The surface that the binder covered was a patch of loops and helices on a glycerophosphodiester phosphodiesterase from Streptomycetaceae. It was rich in arginine, with threonines and aromatic side chains in between. The structures and changes in binding described here were all computed, and nothing was measured at the bench.

The target had this sequence: MAALTVAHRGDPYLHRENTLPSLASAVRAGADAVEMDVRLTSDGIPVLLHDPTLKRLWGHAVAVADLSCERVRQLTGGGVPTLDEALGAVEGARALLDLTLPESADAVLDSVRSCGAGTRTYYCGETTALLAVRDRDPDAEIALTWKSSTPPPSAVIDEVRPRWLNLRFGLGRPELVHWAHERGLLVAVWTADTRRTMRRLHRMGVDSITTNRVSTLRRLLDG

The starting design, a helical minibinder of 64 residues, had this one: MTEDEFDEALEDLFSDDEDEYVDALFSMFMGGYVEEAARFLGSLSSAALDELAADVREYREANQ

Folding the sequences together gives this model.
Amino acid sequence: MAALTVAHRGDPYLHRENTLPSLASAVRAGADAVEMDVRLTSDGIPVLLHDPTLKRLWGHAVAVADLSCERVRQLTGGGVPTLDEALGAVEGARALLDLTLPESADAVLDSVRSCGAGTRTYYCGETTALLAVRDRDPDAEIALTWKSSTPPPSAVIDEVRPRWLNLRFGLGRPELVHWAHERGLLVAVWTADTRRTMRRLHRMGVDSITTNRVSTLRRLLDG
Amino acid sequence: MTEDEFDEALEDLFSDDEDEYVDALFSMFMGGYVEEAARFLGSLSSAALDELAADVREYREANQ
Repeated sequence: MAALTVAHRGDPYLHRENTLPSLASAVRAGADAVEMDVRLTSDGIPVLLHDPTLKRLWGHAVAVADLSCERVRQLTGGGVPTLDEALGAVEGARALLDLTLPESADAVLDSVRSCGAGTRTYYCGETTALLAVRDRDPDAEIALTWKSSTPPPSAVIDEVRPRWLNLRFGLGRPELVHWAHERGLLVAVWTADTRRTMRRLHRMGVDSITTNRVSTLRRLLDG
Repeated sequence: MTEDEFDEALEDLFSDDEDEYVDALFSMFMGGYVEEAARFLGSLSSAALDELAADVREYREANQ
């Protein structure tokens, strides 16, 4: 079976990452899921941004947590979407929400429910954020982000109850993939951007590949 | 490319895994660290260099 394709921050080599055009481009390219990074504004609105500040992408050295949603729109010309807008833009694909802070969980889950996106949305990111999601929603689909060559301790797996082990791609090796599959976990790997790495991961039997180059991955898997 | 992503790419350039090495170079080129990445091209096999060049060219043409 071919690996599922996950579009990292949308389609970031063609459109600015974590923006509506980037997300829409990934859906048009046939992504199975679109990954997006979520943070809260000071007034509690989930918006898409990987970094804590607007500096790298939008030129403003200010934390998004210190700005209202309205002020974020003003500074970025409306370029930073809300989670609600983003979920609308990825209808037709799954949404993978990358969460850093546990305090985001309530607002994020409220947005997902109000958008009717619960069944197509799943979560990755920091373990404390994932535990907050699990505490609020016993049915949430979670991809446990893991950055160590040592498998997650059973205590972490038992508390998070993930469906996926979400590995940095260098850790996507046959032994760890086999370990996960024996325990009923699917394996996602990130972020694989060269064709050589995409082919190797696909032949290894990983269950999804997260990439900045979703159209290239789609073509490679379809051919 | 974030500072953390750049630091991870630099770490991968010391990997014995050629896939990690090539992916690191690709990400550095795409992140605008062309001079830094170019210093490490000499370690690649001819086949890996050709593959990297093909991956990079896809986006240079798209961006022109």

Every substitution was made in the binder, and each mutant was compared with the baseline, meaning the best design up to that point.

We began with tyrosine in place of Met1 and glutamine in place of Glu18. Met1 only grazed the target's Arg56, while Glu18, in helix 2, formed a salt bridge with the target's Arg196. The predicted effect was strongly negative. No reliable pose emerged. Losing a charge beside an arginine may have mattered, but the substitutions were not tested separately.

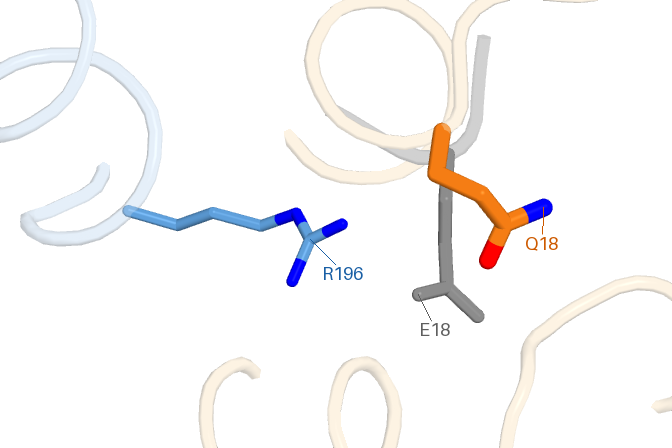
Glutamine (orange) in place of Glu18 (gray), with the target's Arg196 (blue). Only one of the repeated predictions is pictured each time, with dashes for its possible hydrogen bonds; the text follows the consensus of the predictions, so the two can differ.

Next came isoleucine in place of Met30 and tryptophan in place of Glu58. Met30 rested against the target's Tyr13. Glu58, in helix 4, paired with the target's Arg195, Arg213 and Arg219 and hydrogen-bonded to its Thr216. This mutant ranked far lower, and the model could not place it with confidence. A bulky, neutral ring was probably a poor fit among arginines, though the isoleucine may also have contributed.

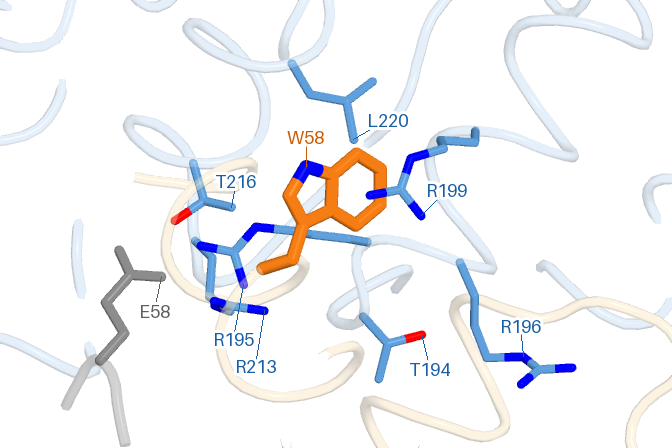
Tryptophan in place of Glu58, laid onto the baseline pose, near target residues including Arg195, Arg213 and Thr216.

Then we had glutamate in place of Asp23. This helix 2 aspartate lay against the target's Phe169 and Thr194, hydrogen-bonding to Thr194, Thr197 and the backbone of Asp193. The substitution was expected to reduce affinity. The binder took a different pose, in which Glu23 had no lasting contact. Perhaps the extra methylene was hard to accommodate in this particular design.

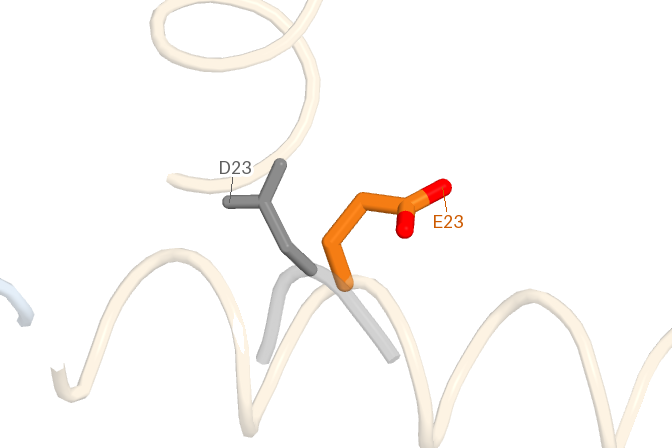
Glutamate in place of Asp23, with the old binder laid onto the new pose and no target residue close enough to draw.

Another mutant carried glutamate in place of Ala47, a helix 4 residue with no regular contact with the target. It ranked lower. The pose changed, yet the glutamate found no partner either, so the contacts did not explain the result.

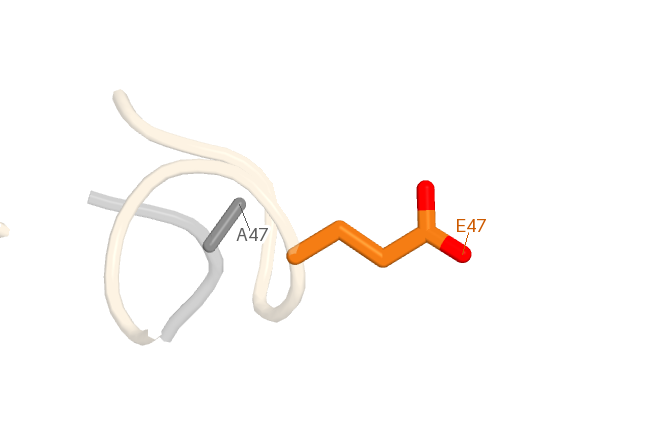
Glutamate in place of Ala47, with no target residue near enough to show.

Aspartate in place of Glu5 was combined with arginine in place of Glu18. Glu5, in helix 1, formed a salt bridge with the target's Arg9, as Glu18 did with Arg196. Together they were expected to hurt badly. There was no dependable pose to inspect. The shorter acid might have fallen short of Arg9, and the new arginine might have repelled Arg196.

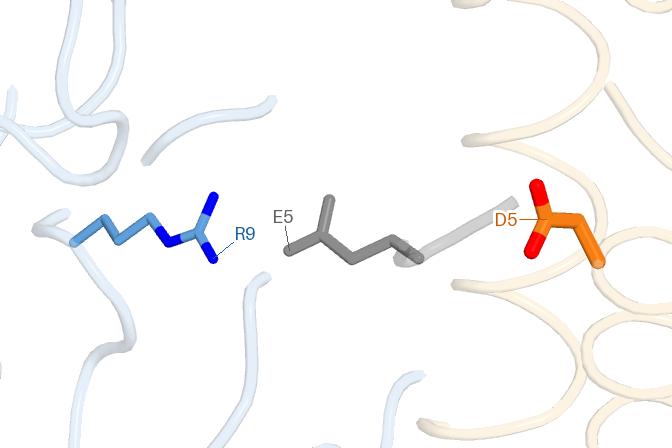
Aspartate in place of Glu5, laid onto the baseline pose, with the target's Arg9.

In helix 4 came alanine in place of Asp55 and methionine in place of Glu58. Both acids paired with the target's Arg195 and Arg213, and Asp55 also touched Thr194 and hydrogen-bonded to the backbone of Arg195. The predicted effect was large and negative, with no convincing placement of the binder. The likely cause was that this arginine cluster had lost its countercharges, although we could not say which acid mattered more.

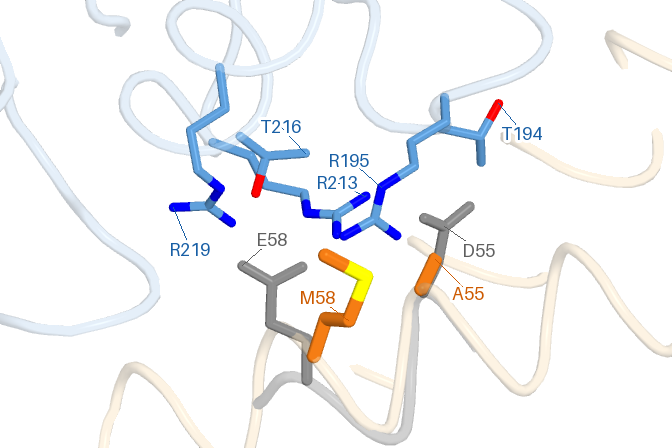
Alanine in place of Asp55 and methionine in place of Glu58, laid onto the baseline pose, with target residues including Arg195, Arg213 and Arg219.

Back in helix 2, we had leucine in place of Glu20, which lay against the target's Phe169 and Gly170 without forming a salt bridge. This was expected to enhance affinity, and the mutant became the baseline. Leucine touched the same residues. Presumably a hydrocarbon side chain suited the phenyl ring better than an unpaired charge, which is costly to shield from water.

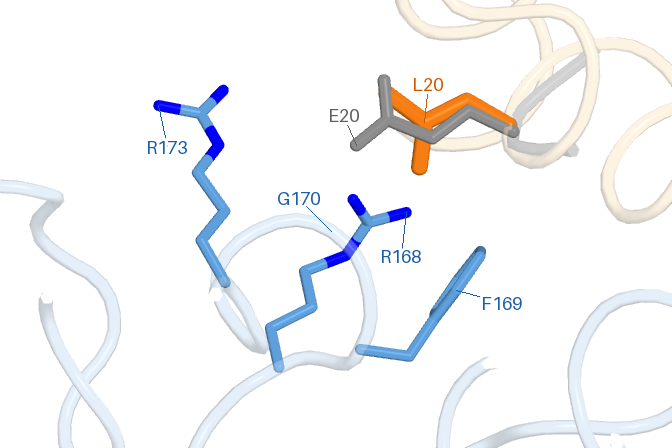
Leucine in place of Glu20, beside the target's Arg168, Phe169, Gly170 and Arg173.

On that background came tyrosine in place of Leu20 and arginine in place of Glu51. Leu20 covered the target's Phe169 and Gly170, and Glu51, in helix 4, paired with its Arg196 and Arg199. The mutant ranked much lower. Tyrosine reached farther, adding the target's Thr197, Arg200 and Leu201 and a hydrogen bond to the backbone of Gly172, and helix 1 gained contacts too. But Arg51 sat close to the like-charged Arg196, which lost its salt bridge to the binder's Glu18. Repulsion was a plausible cause, though the tyrosine's own effect remained unknown.

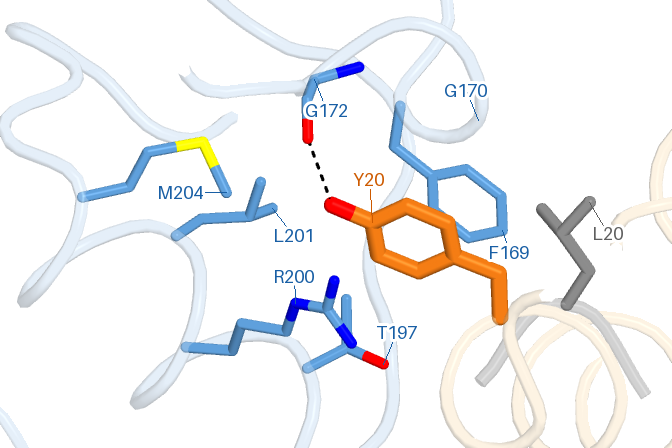
Tyrosine in place of Leu20, among target residues including Phe169, Gly172, Thr197, Arg200 and Leu201.

Next was glutamine in place of Glu8, a helix 1 residue that formed a salt bridge with the target's Arg168 in the baseline. It was expected to reduce affinity sharply. With no trustworthy pose, the lost charge was only a tentative explanation.

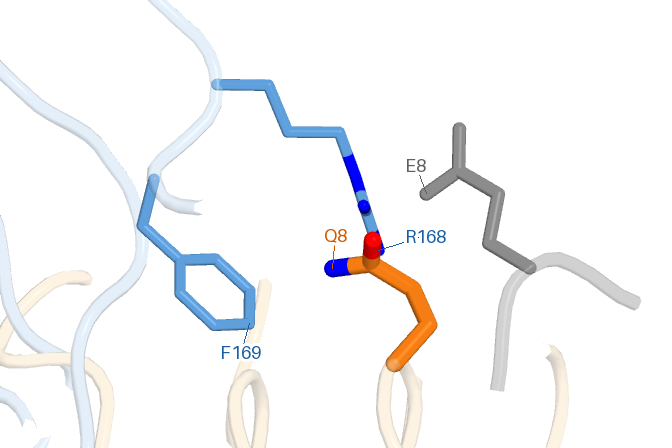
Glutamine in place of Glu8, laid onto the baseline pose, with the target's Arg168 and Phe169.

The same salt bridge was at stake with isoleucine in place of Glu8. The predicted effect was about neutral, and the baseline stayed. Isoleucine merely brushed Arg168, while the binder's Tyr59 gained a hydrogen bond to the target's Arg213. So charge loss alone could not account for the glutamine result, and the contacts left the difference unexplained.

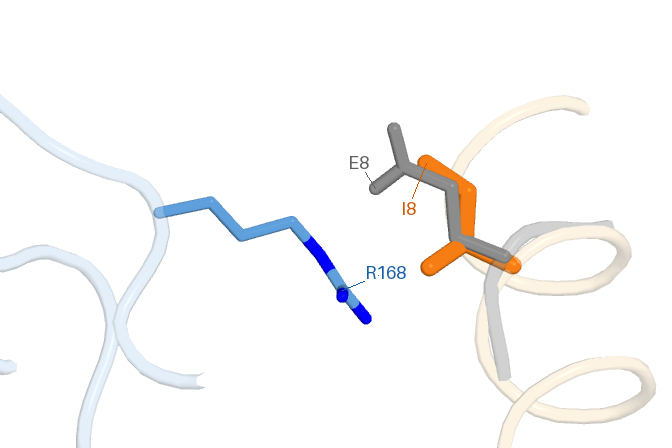
Isoleucine in place of Glu8, with the target's Arg168.

Then came glutamate in place of Phe26, whose ring projected from helix 2 onto the target's Tyr13, Asp193, Thr194 and Arg213. This was expected to hurt a great deal. Glu26 held no lasting contact, the pose shifted, and the binder's links to the target's Arg9 and Arg56 disappeared. The ring had probably filled a space that a charged side chain could not, especially beside the acidic Asp193.

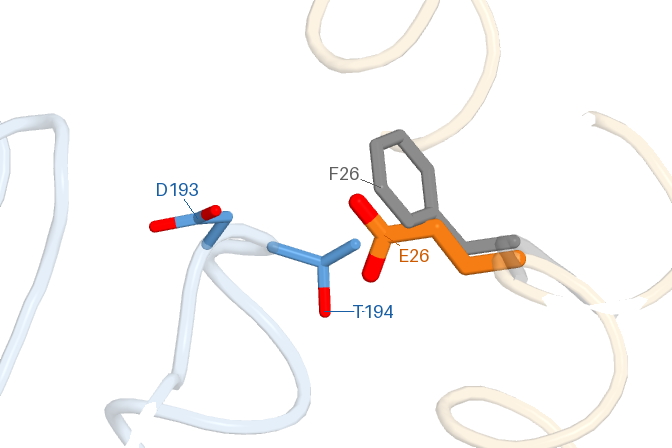
Glutamate in place of Phe26, with the old binder laid onto the new pose, near the target's Asp193 and Thr194.

Arginine in place of Glu5 was paired with lysine in place of Asp19. Glu5 had its salt bridge to the target's Arg9, and Asp19, in helix 2, had salt bridges to Arg196 and Arg200. The ranking fell steeply. The binder adopted another pose, where neither new residue kept in touch with the target. Positive charges facing arginines probably disfavored the original arrangement.

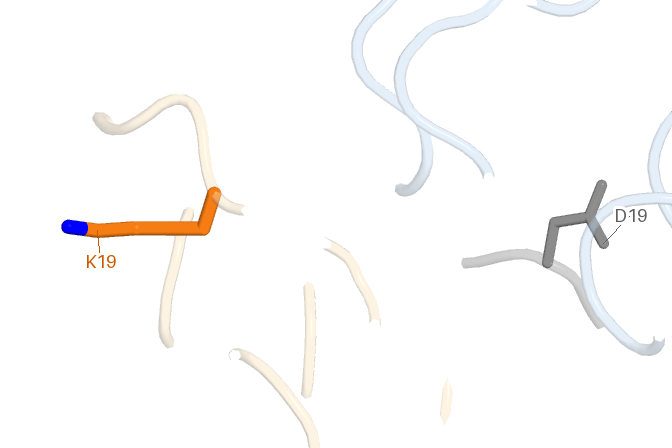
Lysine in place of Asp19, with the old binder laid onto the new pose and no target residue within drawing range.

We then had glycine in place of Phe26 and aspartate in place of Ala54. Phe26 sat between the target's Tyr13 and the loop around Thr194, whereas Ala54, in helix 4, scarcely reached Arg195. The predicted effect was heavily negative, and no pose could be assigned with confidence. Glycine removed the ring and tends to loosen helices, which fitted the earlier result at this position, but the aspartate could have shared the blame.

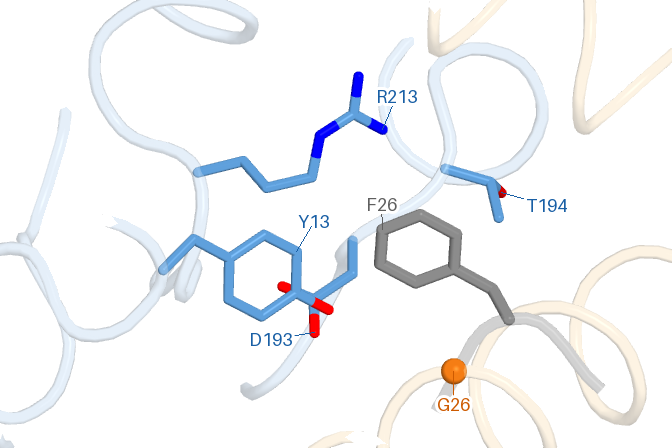
Glycine in place of Phe26, with the target's Tyr13, Asp193, Thr194 and Arg213.

Glutamate in place of Asp23 returned, now with asparagine in place of Tyr59. Asp23 hydrogen-bonded to the target's Asp193 backbone, Thr194 and Thr197, and Tyr59, in helix 4, leaned on its Tyr13. The pair was expected to help, and this mutant became the baseline. Glu23 kept those hydrogen bonds, added one to the Thr194 backbone and reached Ala192, while Asn59 lay against Arg213. The longer acid seemed to fit the loop more fully. Yet it had ranked lower alone in the starting design, so any benefit apparently depended on Leu20, Asn59 or both.

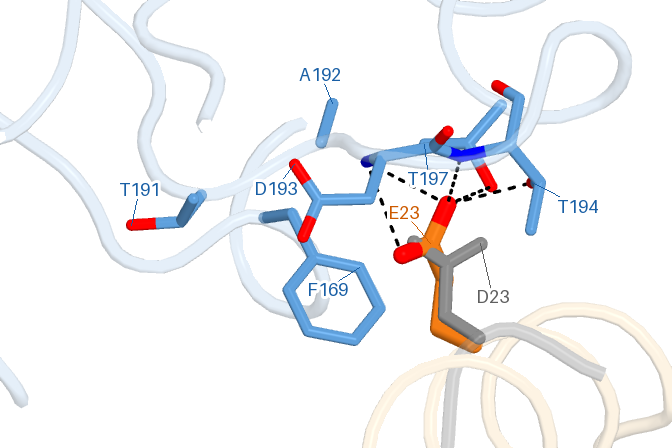
Glutamate in place of Asp23, with the target's Phe169, Thr191, Ala192, Asp193, Thr194 and Thr197.

From there came isoleucine in place of Glu23 and methionine in place of Ala48. Glu23 held its hydrogen bonds around the target's Thr194, and Ala48, in helix 4, only skimmed Arg196. This mutant was expected to reduce affinity greatly. It gave no reliable pose. Isoleucine cannot accept hydrogen bonds through its side chain, a likely problem here, though methionine's part was not isolated.

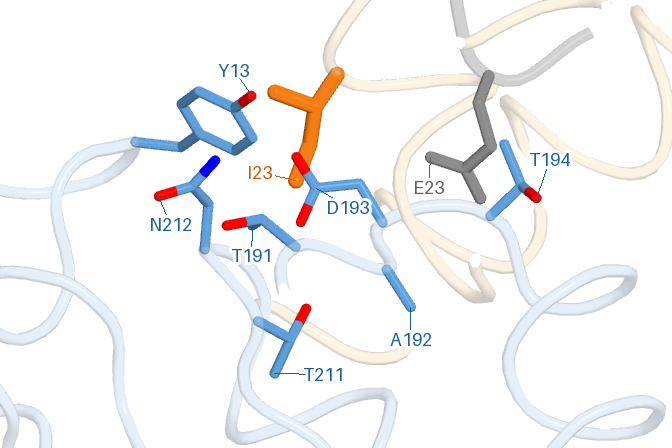
Isoleucine in place of Glu23, laid onto the baseline pose, near target residues including Ala192, Asp193 and Thr194.

The same positions, with the same baseline contacts, also received leucine in place of Glu23 and proline in place of Ala48. The mutant ranked far lower, again without a credible pose. Leucine would likewise have left the loop's donors unpartnered, and proline may have disrupted helix 4.

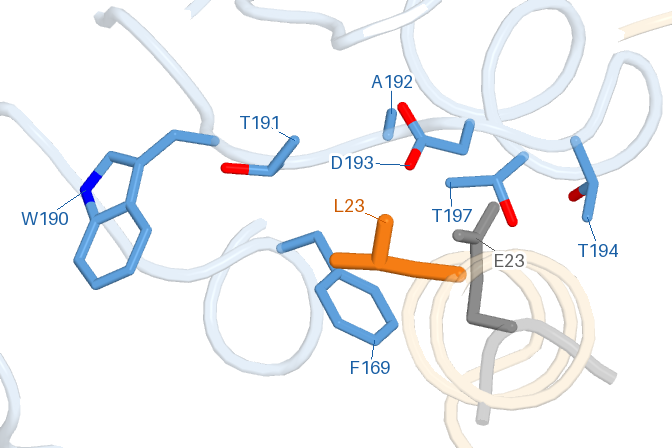
Leucine in place of Glu23, laid onto the baseline pose, near target residues including Phe169, Thr194 and Thr197.

The best design overall therefore carried Leu20, Glu23 and Asn59. It ranked far higher than the start, and its predicted interface was a confident one.

Its sequence was: MTEDEFDEALEDLFSDDEDLYVEALFSMFMGGYVEEAARFLGSLSSAALDELAADVRENREANQ

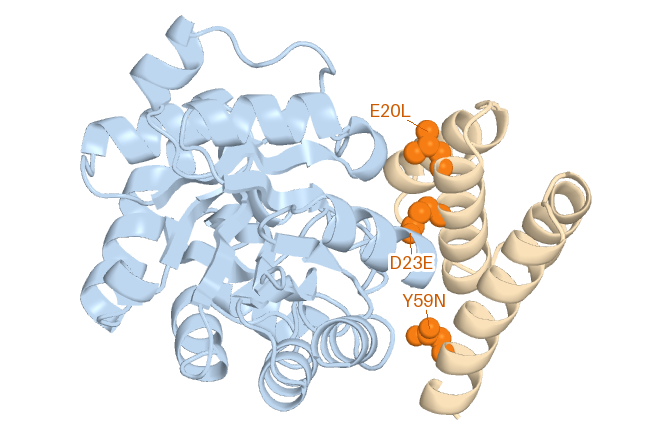
The final complex, with the target in pale blue, the binder in pale orange and the side chains that differ from the start as orange spheres.

So what did this target want? The predictions favored acidic binder residues facing its arginines: Glu5 at Arg9, Glu18, Asp19 and Glu51 around Arg196, and Asp55 and Glu58 at the cluster around Arg213. That evidence came from paired substitutions, so it supported the pattern more than any single salt bridge, and the acid at position 8 could be traded for isoleucine, though not glutamine.

Within that charged rim, the predictions favored an aromatic ring at binder position 26 against the target's Tyr13, and leucine at 20 against its Phe169. At 23 they favored a carboxylate hydrogen-bonding around the target's Thr194, with glutamate preferred in the company of Leu20 and Asn59. They argued against positive charges opposite the arginines, against stripping the acids from helix 4, against removing the ring at 26 and, more tentatively, against a hydrophobic side chain at 23.